The binder covered a stretch of β-sheet on an ester cyclase from Deinococcus, together with adjoining loops and part of a helix. The surface was largely nonpolar, with acidic and basic side chains along one side. The binder, a helical miniprotein of 78 residues, rested on it with its first and third helices. All structures and effects on binding described here were predicted by computer, and none was measured in the laboratory.

Target sequence: MSEANRSIFQHFLDEVVERGNLSVIEDVISPQFLNHDPRLPHLPPDLEGEKRFFAELHASFESLEVQVQEFRAFQELVVCRSTWSGMHVGTFAGLPCTRRRVSLEVVDILKFRDGFLMERWGLLDHWHLLNQLKGDPT

Starting binder sequence: MSKKELIEIIKVVFKGVEEELDKDPSEDNKDGKKMLKKLKKKADKASLKKLEKWFKIILKAMEEGLSVVEMLKKLDKQ

A model of the two together, with the target as the first chain:
């Protein structure tokens, strides 16, 4: 069970986050999904929010890469610490293209049920992304 | 969830917190790093009940959008 959930999330990282194969989102994420830490402030905390986030991400960034740093599975939980990087080539969250390479540390705590992602908690990924796109945080 | 599993989850979160604190050498973040070192040692000796409480605090702090320093302060109170 826990190994299957880890493999499902690895598939999500490879296909959705790196490759932009957004049809895979619905293969992984439940229609009843709750994101306790939505990725951008205006996004709904559900499956629609995830679809919109990754659509905007792939419209605005190129050469997306994910490097998994820690990856643990415990029954229904998966915990993943990863580094996401990419080139900012389009408008994102209302911010114009900067042509800057950005890198973001992401911690995901994920709860699975029946092979589908049901709940997510995340650590600070949305604020750091926005700050890097703005440049100087002052 | 076992004690070993909770320690592993909490340590993954603490590594993410450490990366965040290392990005900015402010006085708050330096204090946060000292607090993090203390908490890492406590986690190794903590009971299952304490680790379960810490895990709930971490999840709630994430949901509320607290800074990593604020999260660490809440853990240190327990």
């Amino acid at each position: 069970m826990s190994e299957a959930n880890r493999s499902i999330f690895q598939h999500f990282l490879d296909e959705v986050v790196e490759r932009g194969n957004l049809s895979v989102i619905e293969d992984v994420i439940s229609p009843q999904f709750l994101n306790h830490d939505p990725r951008l402030p205006h996004l709904p905390p559900d499956l629609e929010g995830e679809k919109r986030f990754f659509a905007e991400l792939h419209a605005s960034f190129e050469s997306l890469e994910v490097q998994v740093q820690e990856f643990r599975a415990f029954q229904e939980l998966v915990v993943c610490r990863s580094t996401w990087s990419g080139m900012h080539v389009g408008t994102f969250a209302g911010l114009p293209c900067t042509r800057r390479r950005v890198s973001l540390e992401v911690v995901d705590i994920l709860k699975f049920r029946d092979g589908f992602l049901m709940e997510r908690w995340g650590l600070l990924d949305h604020w750091h992304l926005l700050n890097q796109l703005k440049g100087d945080p002052t | 969830m076992s004690k070993k599993e909770l320690i592993e989850i909490i340590k993954v979160v603490f590594k993410g917190v450490e990366e965040e604190l290392d990005k900015d050498p402010s006085e708050d973040n330096k204090d946060g790093k000292k607090m993090l070192k203390k908490l890492k040692k406590k986690a190794d000796k903590a009971s299952l009940k304490k680790l379960e409480k810490w895990f709930k605090i971490i999840l709630k702090a994430m949901e509320e959008g607290l800074s990593v320093v604020e999260m660490l302060k809440k853990l240190d109170k327990q």

Each round made one change to the incumbent, the best design up to that point, and compared the variant with it.

## Round 1: I9L

The I9L variant scored below the starting design. I9, in the binder's first helix, had rested against target F74 and V79, whereas the leucine variant could not be placed reliably. Since the two side chains are isomers, shape probably mattered here as well as hydrophobicity. Isoleucine was retained.

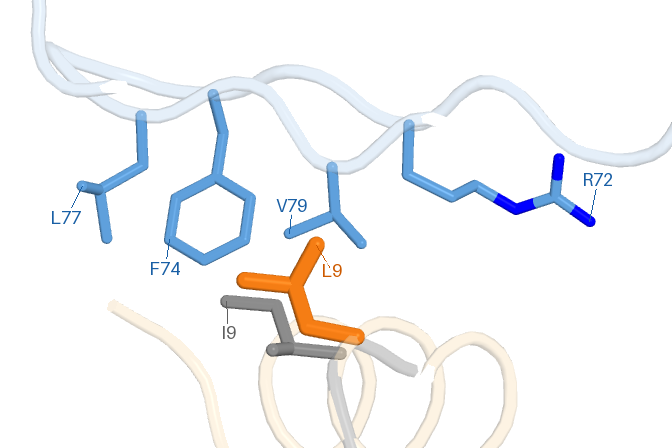
I9L, with the old side chain in gray, the new one in orange, and target R72, F74, L77 and V79 in blue. Here and below, any dashes link polar atoms that lie close in one sampled model; only those that persist from model to model count as bonds in the text.

## Round 2: M62S

M62S was predicted to bind better and became the incumbent. In the third helix, methionine had lain across target I109, W121, G122 and L123. Serine kept the W121 contact and formed a hydrogen bond to the backbone of G122, while binder V13 came against target L123. A short hydroxyl side chain may suit this accessible backbone better than a long nonpolar one.

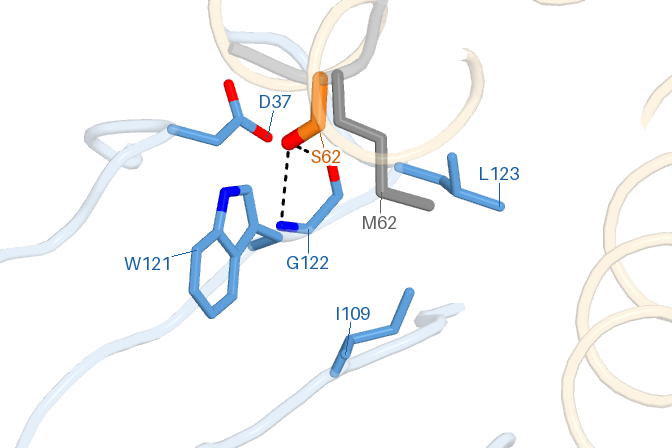
M62S beside target D37, I109, W121, G122 and L123.

## Round 3: S62G

S62G scored far below the incumbent. Glycine lost the contact with target W121 and the hydrogen bond to G122, and only grazed the nearby surface. A new salt bridge between binder E19 and target R81 did not compensate. This suggested that serine contributed through its hydroxyl as well as its small size.

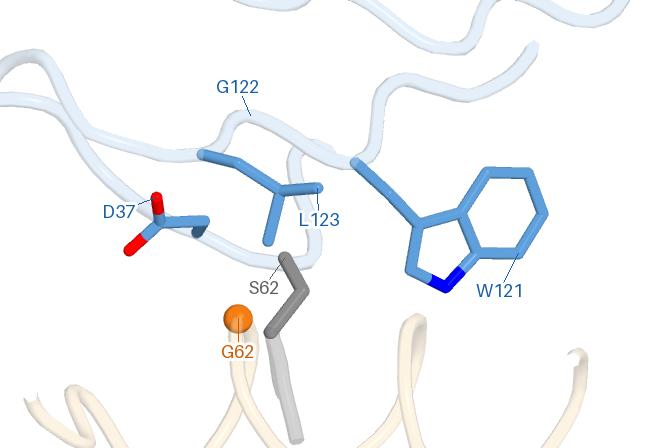
S62G with target D37, W121, G122 and L123.

## Round 4: L59S

With L59S, predicted binding was much weaker. Leucine had covered target I109 and W121; serine instead formed a hydrogen bond to target D37, and the binder shifted. Binder I9 moved from target F74 to I109, and binder S62 and E63 parted from target W121 and H36, respectively. The polar bond appeared to be a poor exchange for a hydrophobic anchor.

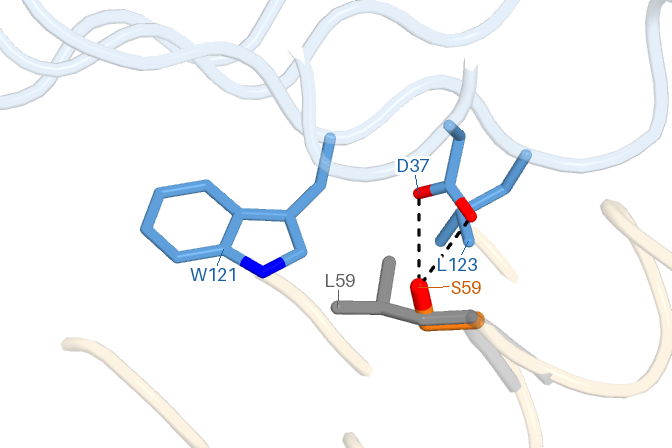
L59S near target D37, W121 and L123, with the old binder superimposed on the new pose.

## Round 5: E5T

The calculation strongly disfavored E5T. The binder's glutamate had leaned against target F74, and with threonine no dependable arrangement of the complex emerged. Threonine removes a negative charge and adds a β-branch that helices accommodate poorly, either of which might have contributed.

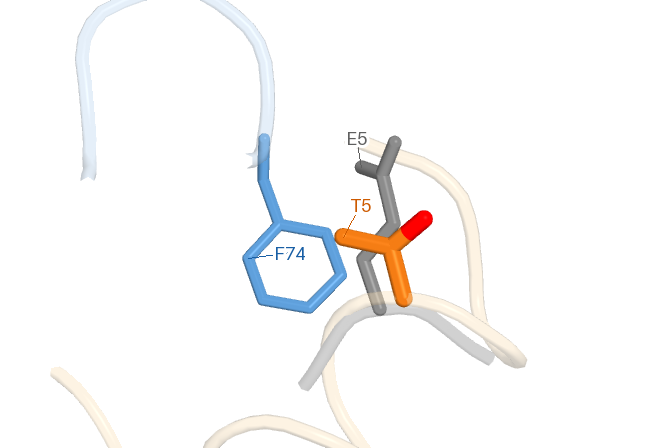
E5T next to target F74.

## Round 6: I58K

I58K underperformed in silico by a wide margin. Binder I58 had only brushed target I109, yet lysine left the binder's placement uncertain. A charge so close to the target's nonpolar surface may have been costly, or the isoleucine may have supported the binder's own fold.

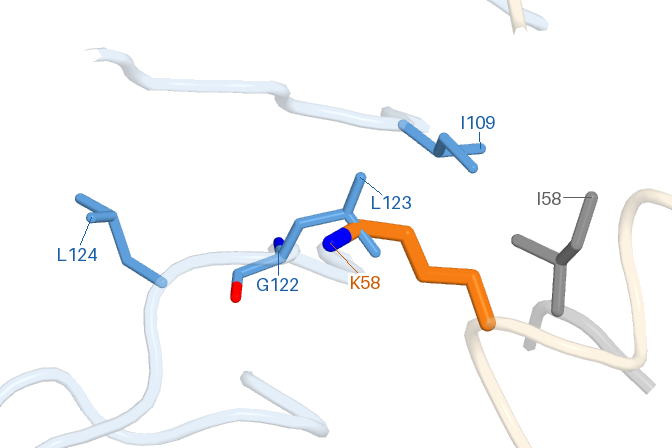
I58K near target I109, G122, L123 and L124, with the variant superimposed on the earlier design's pose.

## Round 7: L59V

L59V was predicted to bind far worse. Leucine had reached target I109 and W121, but the valine variant yielded no convincing complex. Valine is also nonpolar, though shorter and branched nearer the backbone, so the position seemed to require leucine's reach as well as its chemistry.

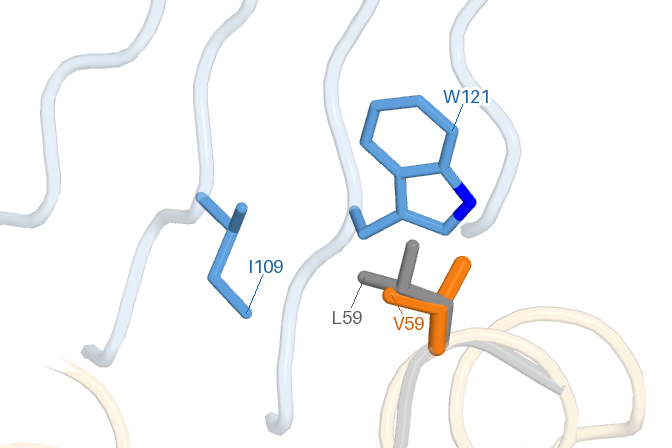
L59V with target I109 and W121, the variant overlaid on the earlier design's pose.

## Round 8: M1S

Predicted binding was weaker with M1S. The binder's N-terminal methionine had touched target L77, whereas serine found no consistent partner, and binder E8 also lost contact with target F74. Even from outside the helix, a nonpolar side chain may have helped to seat this end of the binder.

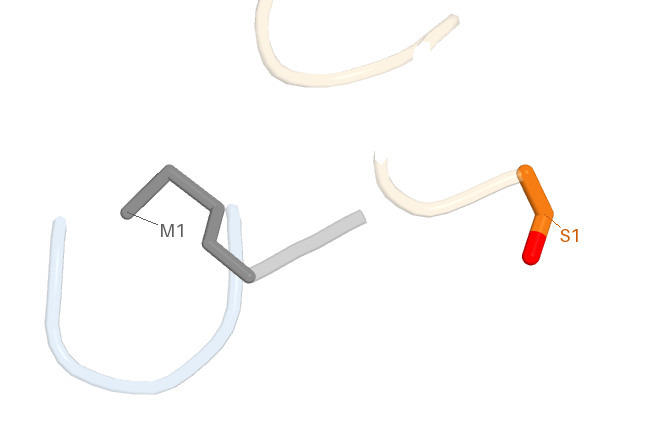
M1S, with the old binder overlaid on the new pose and no target residue near enough to be drawn.

## Round 9: E8N

E8N scored far below the incumbent, which still carried only M62S. Binder E8 had formed a salt bridge with target R72 and lain against F74; the asparagine variant could not be positioned with confidence. A shorter, neutral amide cannot reproduce that charge pairing, which plausibly accounted for the loss.

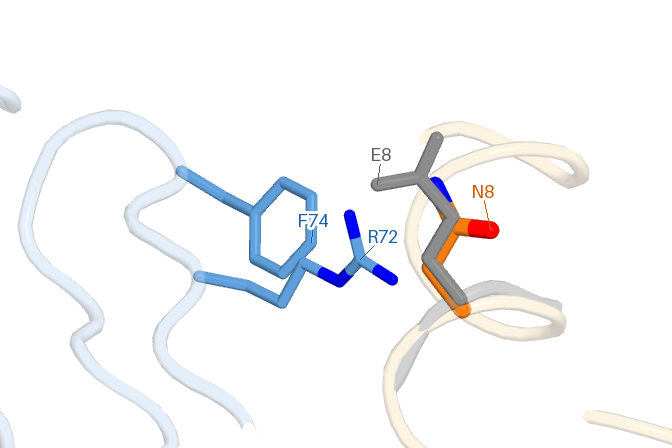
E8N alongside target R72 and F74.

## Round 10: E5D

E5D outperformed the incumbent in silico and was carried forward, giving E5D+M62S. Aspartate touched target F74 just as glutamate had, so the contacts did not explain the gain. Taken with E5T, the result suggested a preference for an acidic side chain here, particularly a short one.

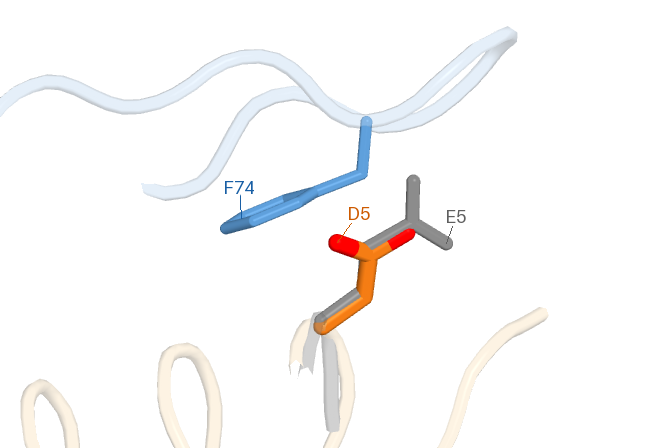
E5D next to target F74.

## Round 11: D24S

D24S scored about level with the incumbent and was not adopted. The aspartate, in a binder loop, had touched the target's C-terminal T138. Serine made no lasting contact, and the hydrogen bond from binder E20 to target H128 also disappeared. Neither interaction therefore seemed to contribute much.

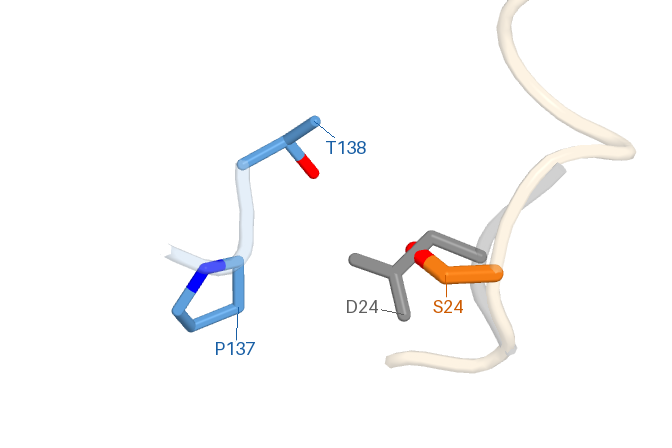
D24S near target P137 and T138.

## Round 12: L59G

L59G was heavily disfavored by the calculation. Glycine removed the side chain that had met target I109 and W121, and the model no longer settled on a binding mode. Glycine can also loosen a helix, but the simplest reading of the serine, valine and glycine results together was that none could fill leucine's nonpolar volume.

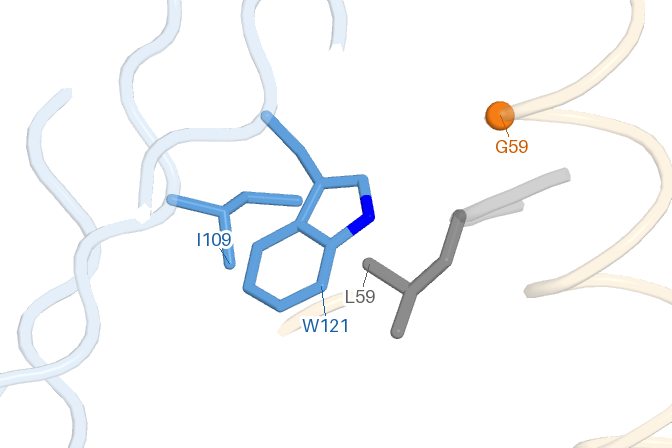
L59G with target I109 and W121.

## Round 13: S62E

The S62E variant was predicted to bind much worse. Glutamate gave up serine's contact with target W121 and its hydrogen bond to the G122 backbone, and lay instead against target L123 and the like-charged D37. Binder I58 lost touch with target L123, although binder K23 gained a hydrogen bond to target H128. Repulsion from D37 probably compounded the loss of serine's interactions.

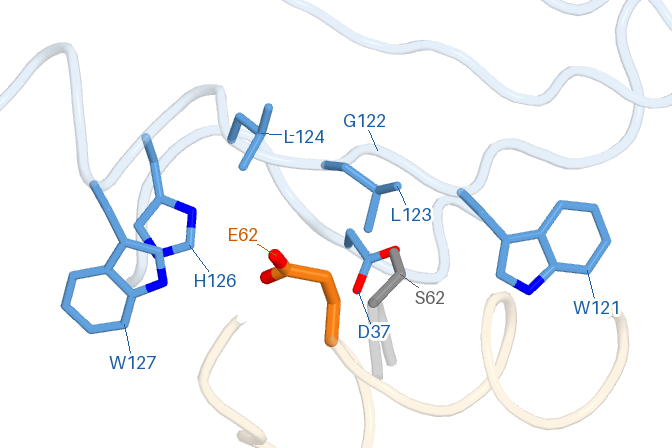
S62E among target residues including D37, W121, G122 and L123.

## Round 14: V12I

The calculation favored V12I, and E5D+V12I+M62S became the incumbent. In the first helix, valine had contacted target E70 and V79; isoleucine preserved these contacts and also reached target R72. Its additional carbon presumably filled spare room over the sheet while keeping the same β-branched shape.

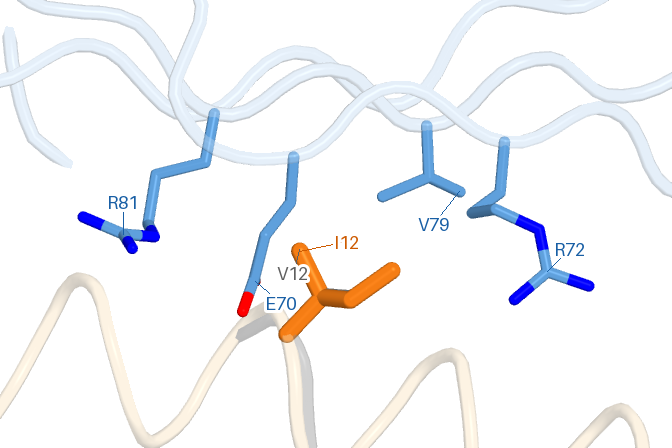
V12I with target E70, R72, V79 and R81.

## Round 15: I9W

I9W greatly underperformed the incumbent in silico. Tryptophan kept isoleucine's contacts with target F74 and V79 and extended to I109. However, binder F55 lost target I109 and binder V13 lost target L123. New interactions of binder M1 with target F74 and binder E63 with target H36 did not make up the difference. The bulky ring may have displaced its neighbors, consistent with the sensitivity to shape suggested by I9L.

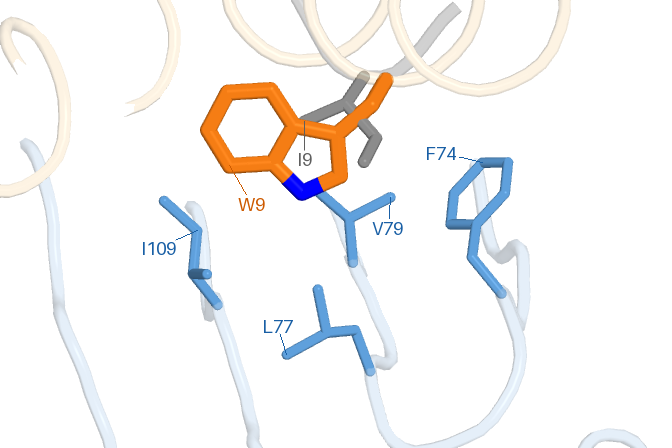
I9W with target F74, L77, V79 and I109.

## Round 16: G16L

Predicted binding was far weaker with G16L. Glycine, in the first helix, had only skimmed target R81, V107 and L124, while leucine pressed against R81 and V107. Binder I12, K15 and E20 lost their close contacts with target E70, R81 and H128, respectively. K15 gained a salt bridge to target E70 but sat near the positive charge of R81. The absence of a side chain had probably allowed the helix to lie close to the sheet.

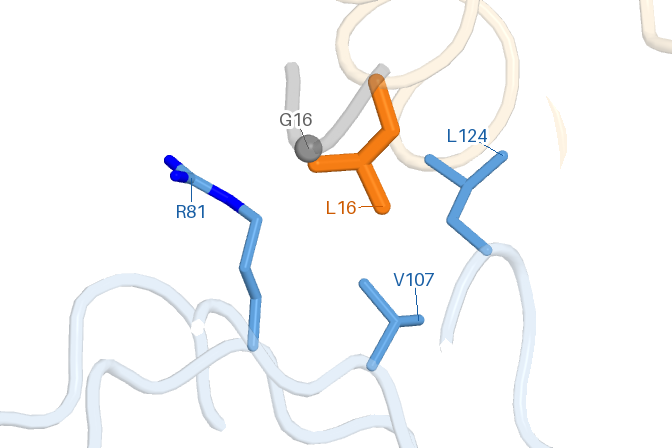
G16L facing target R81, V107 and L124.

## Round 17: E20I

E20I left predicted binding essentially unchanged, and the incumbent stood. Binder E20 had contacted target L124 and H128, forming a hydrogen bond to the latter; isoleucine met target L123 instead. The polar and nonpolar arrangements appeared to be of similar value, in keeping with the hydrogen bond having seemed dispensable in round 11.

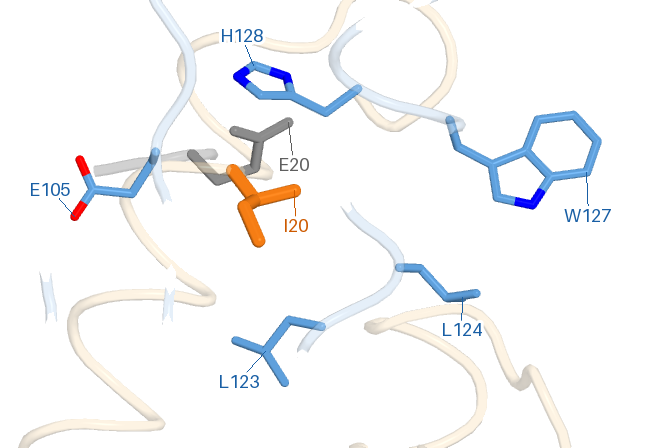
E20I near target E105, L123, L124, W127 and H128.

## Round 18: K23R

K23R was neither favored nor disfavored to any clear degree and was not kept. At the end of the first helix, lysine had formed a hydrogen bond to the backbone of target S103. Arginine instead lay against target H128 and bonded to it, while binder E8 gained closer contact with target R72. One peripheral polar interaction had apparently substituted for another.

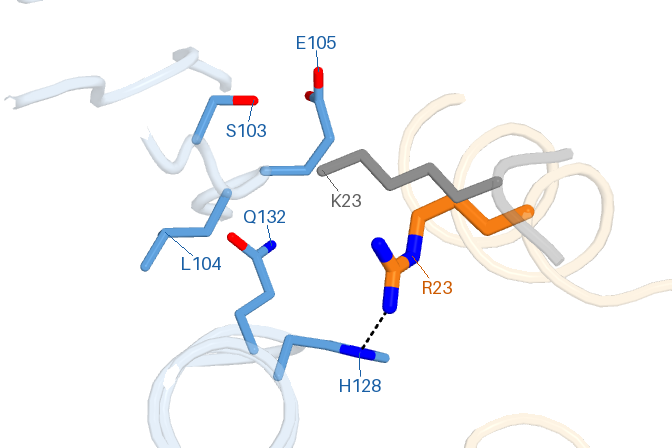
K23R near target S103, L104, E105, H128 and Q132.

## The resulting interface

The best design overall was E5D+V12I+M62S, which scored far above the starting design and had a confidently predicted interface.

Final binder sequence: MSKKDLIEIIKIVFKGVEEELDKDPSEDNKDGKKMLKKLKKKADKASLKKLEKWFKIILKASEEGLSVVEMLKKLDKQ

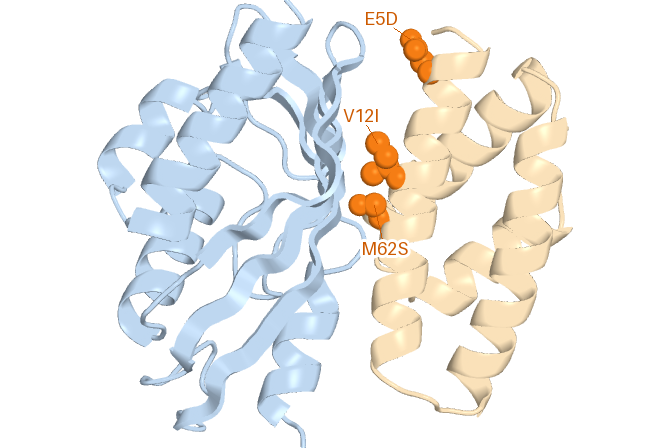
The whole final complex, with the target in pale blue, the binder in pale orange, and the side chains changed in E5D+V12I+M62S as orange spheres.

The predictions favored a closely fitted nonpolar center. On the binder's first helix, this meant isoleucine at position 9 against target F74 and V79, isoleucine at 12 across target E70, R72 and V79, and glycine rather than leucine at 16. On the third helix, leucine at 59 over target I109 and W121 was strongly preferred to every smaller residue tried. Binder F55 and I58 extended this surface toward target L77, I109 and L123, although F55 was never varied.

Around that center, the calculation favored particular polar groups on the binder: serine at 62 to bond with the backbone of target G122, glutamate at 8 to pair with target R72, and aspartate at 5 beside target F74. Binder positions 20, 23 and 24 each tolerated the one substitution tried. The changes to avoid, by the same predictions, were those that reshaped position 9, added bulk at 16, shortened 59, removed the acid at 5 or 8, replaced the N-terminal methionine with serine, put lysine at 58, or exchanged the serine at 62 for glycine or for an acid next to target D37.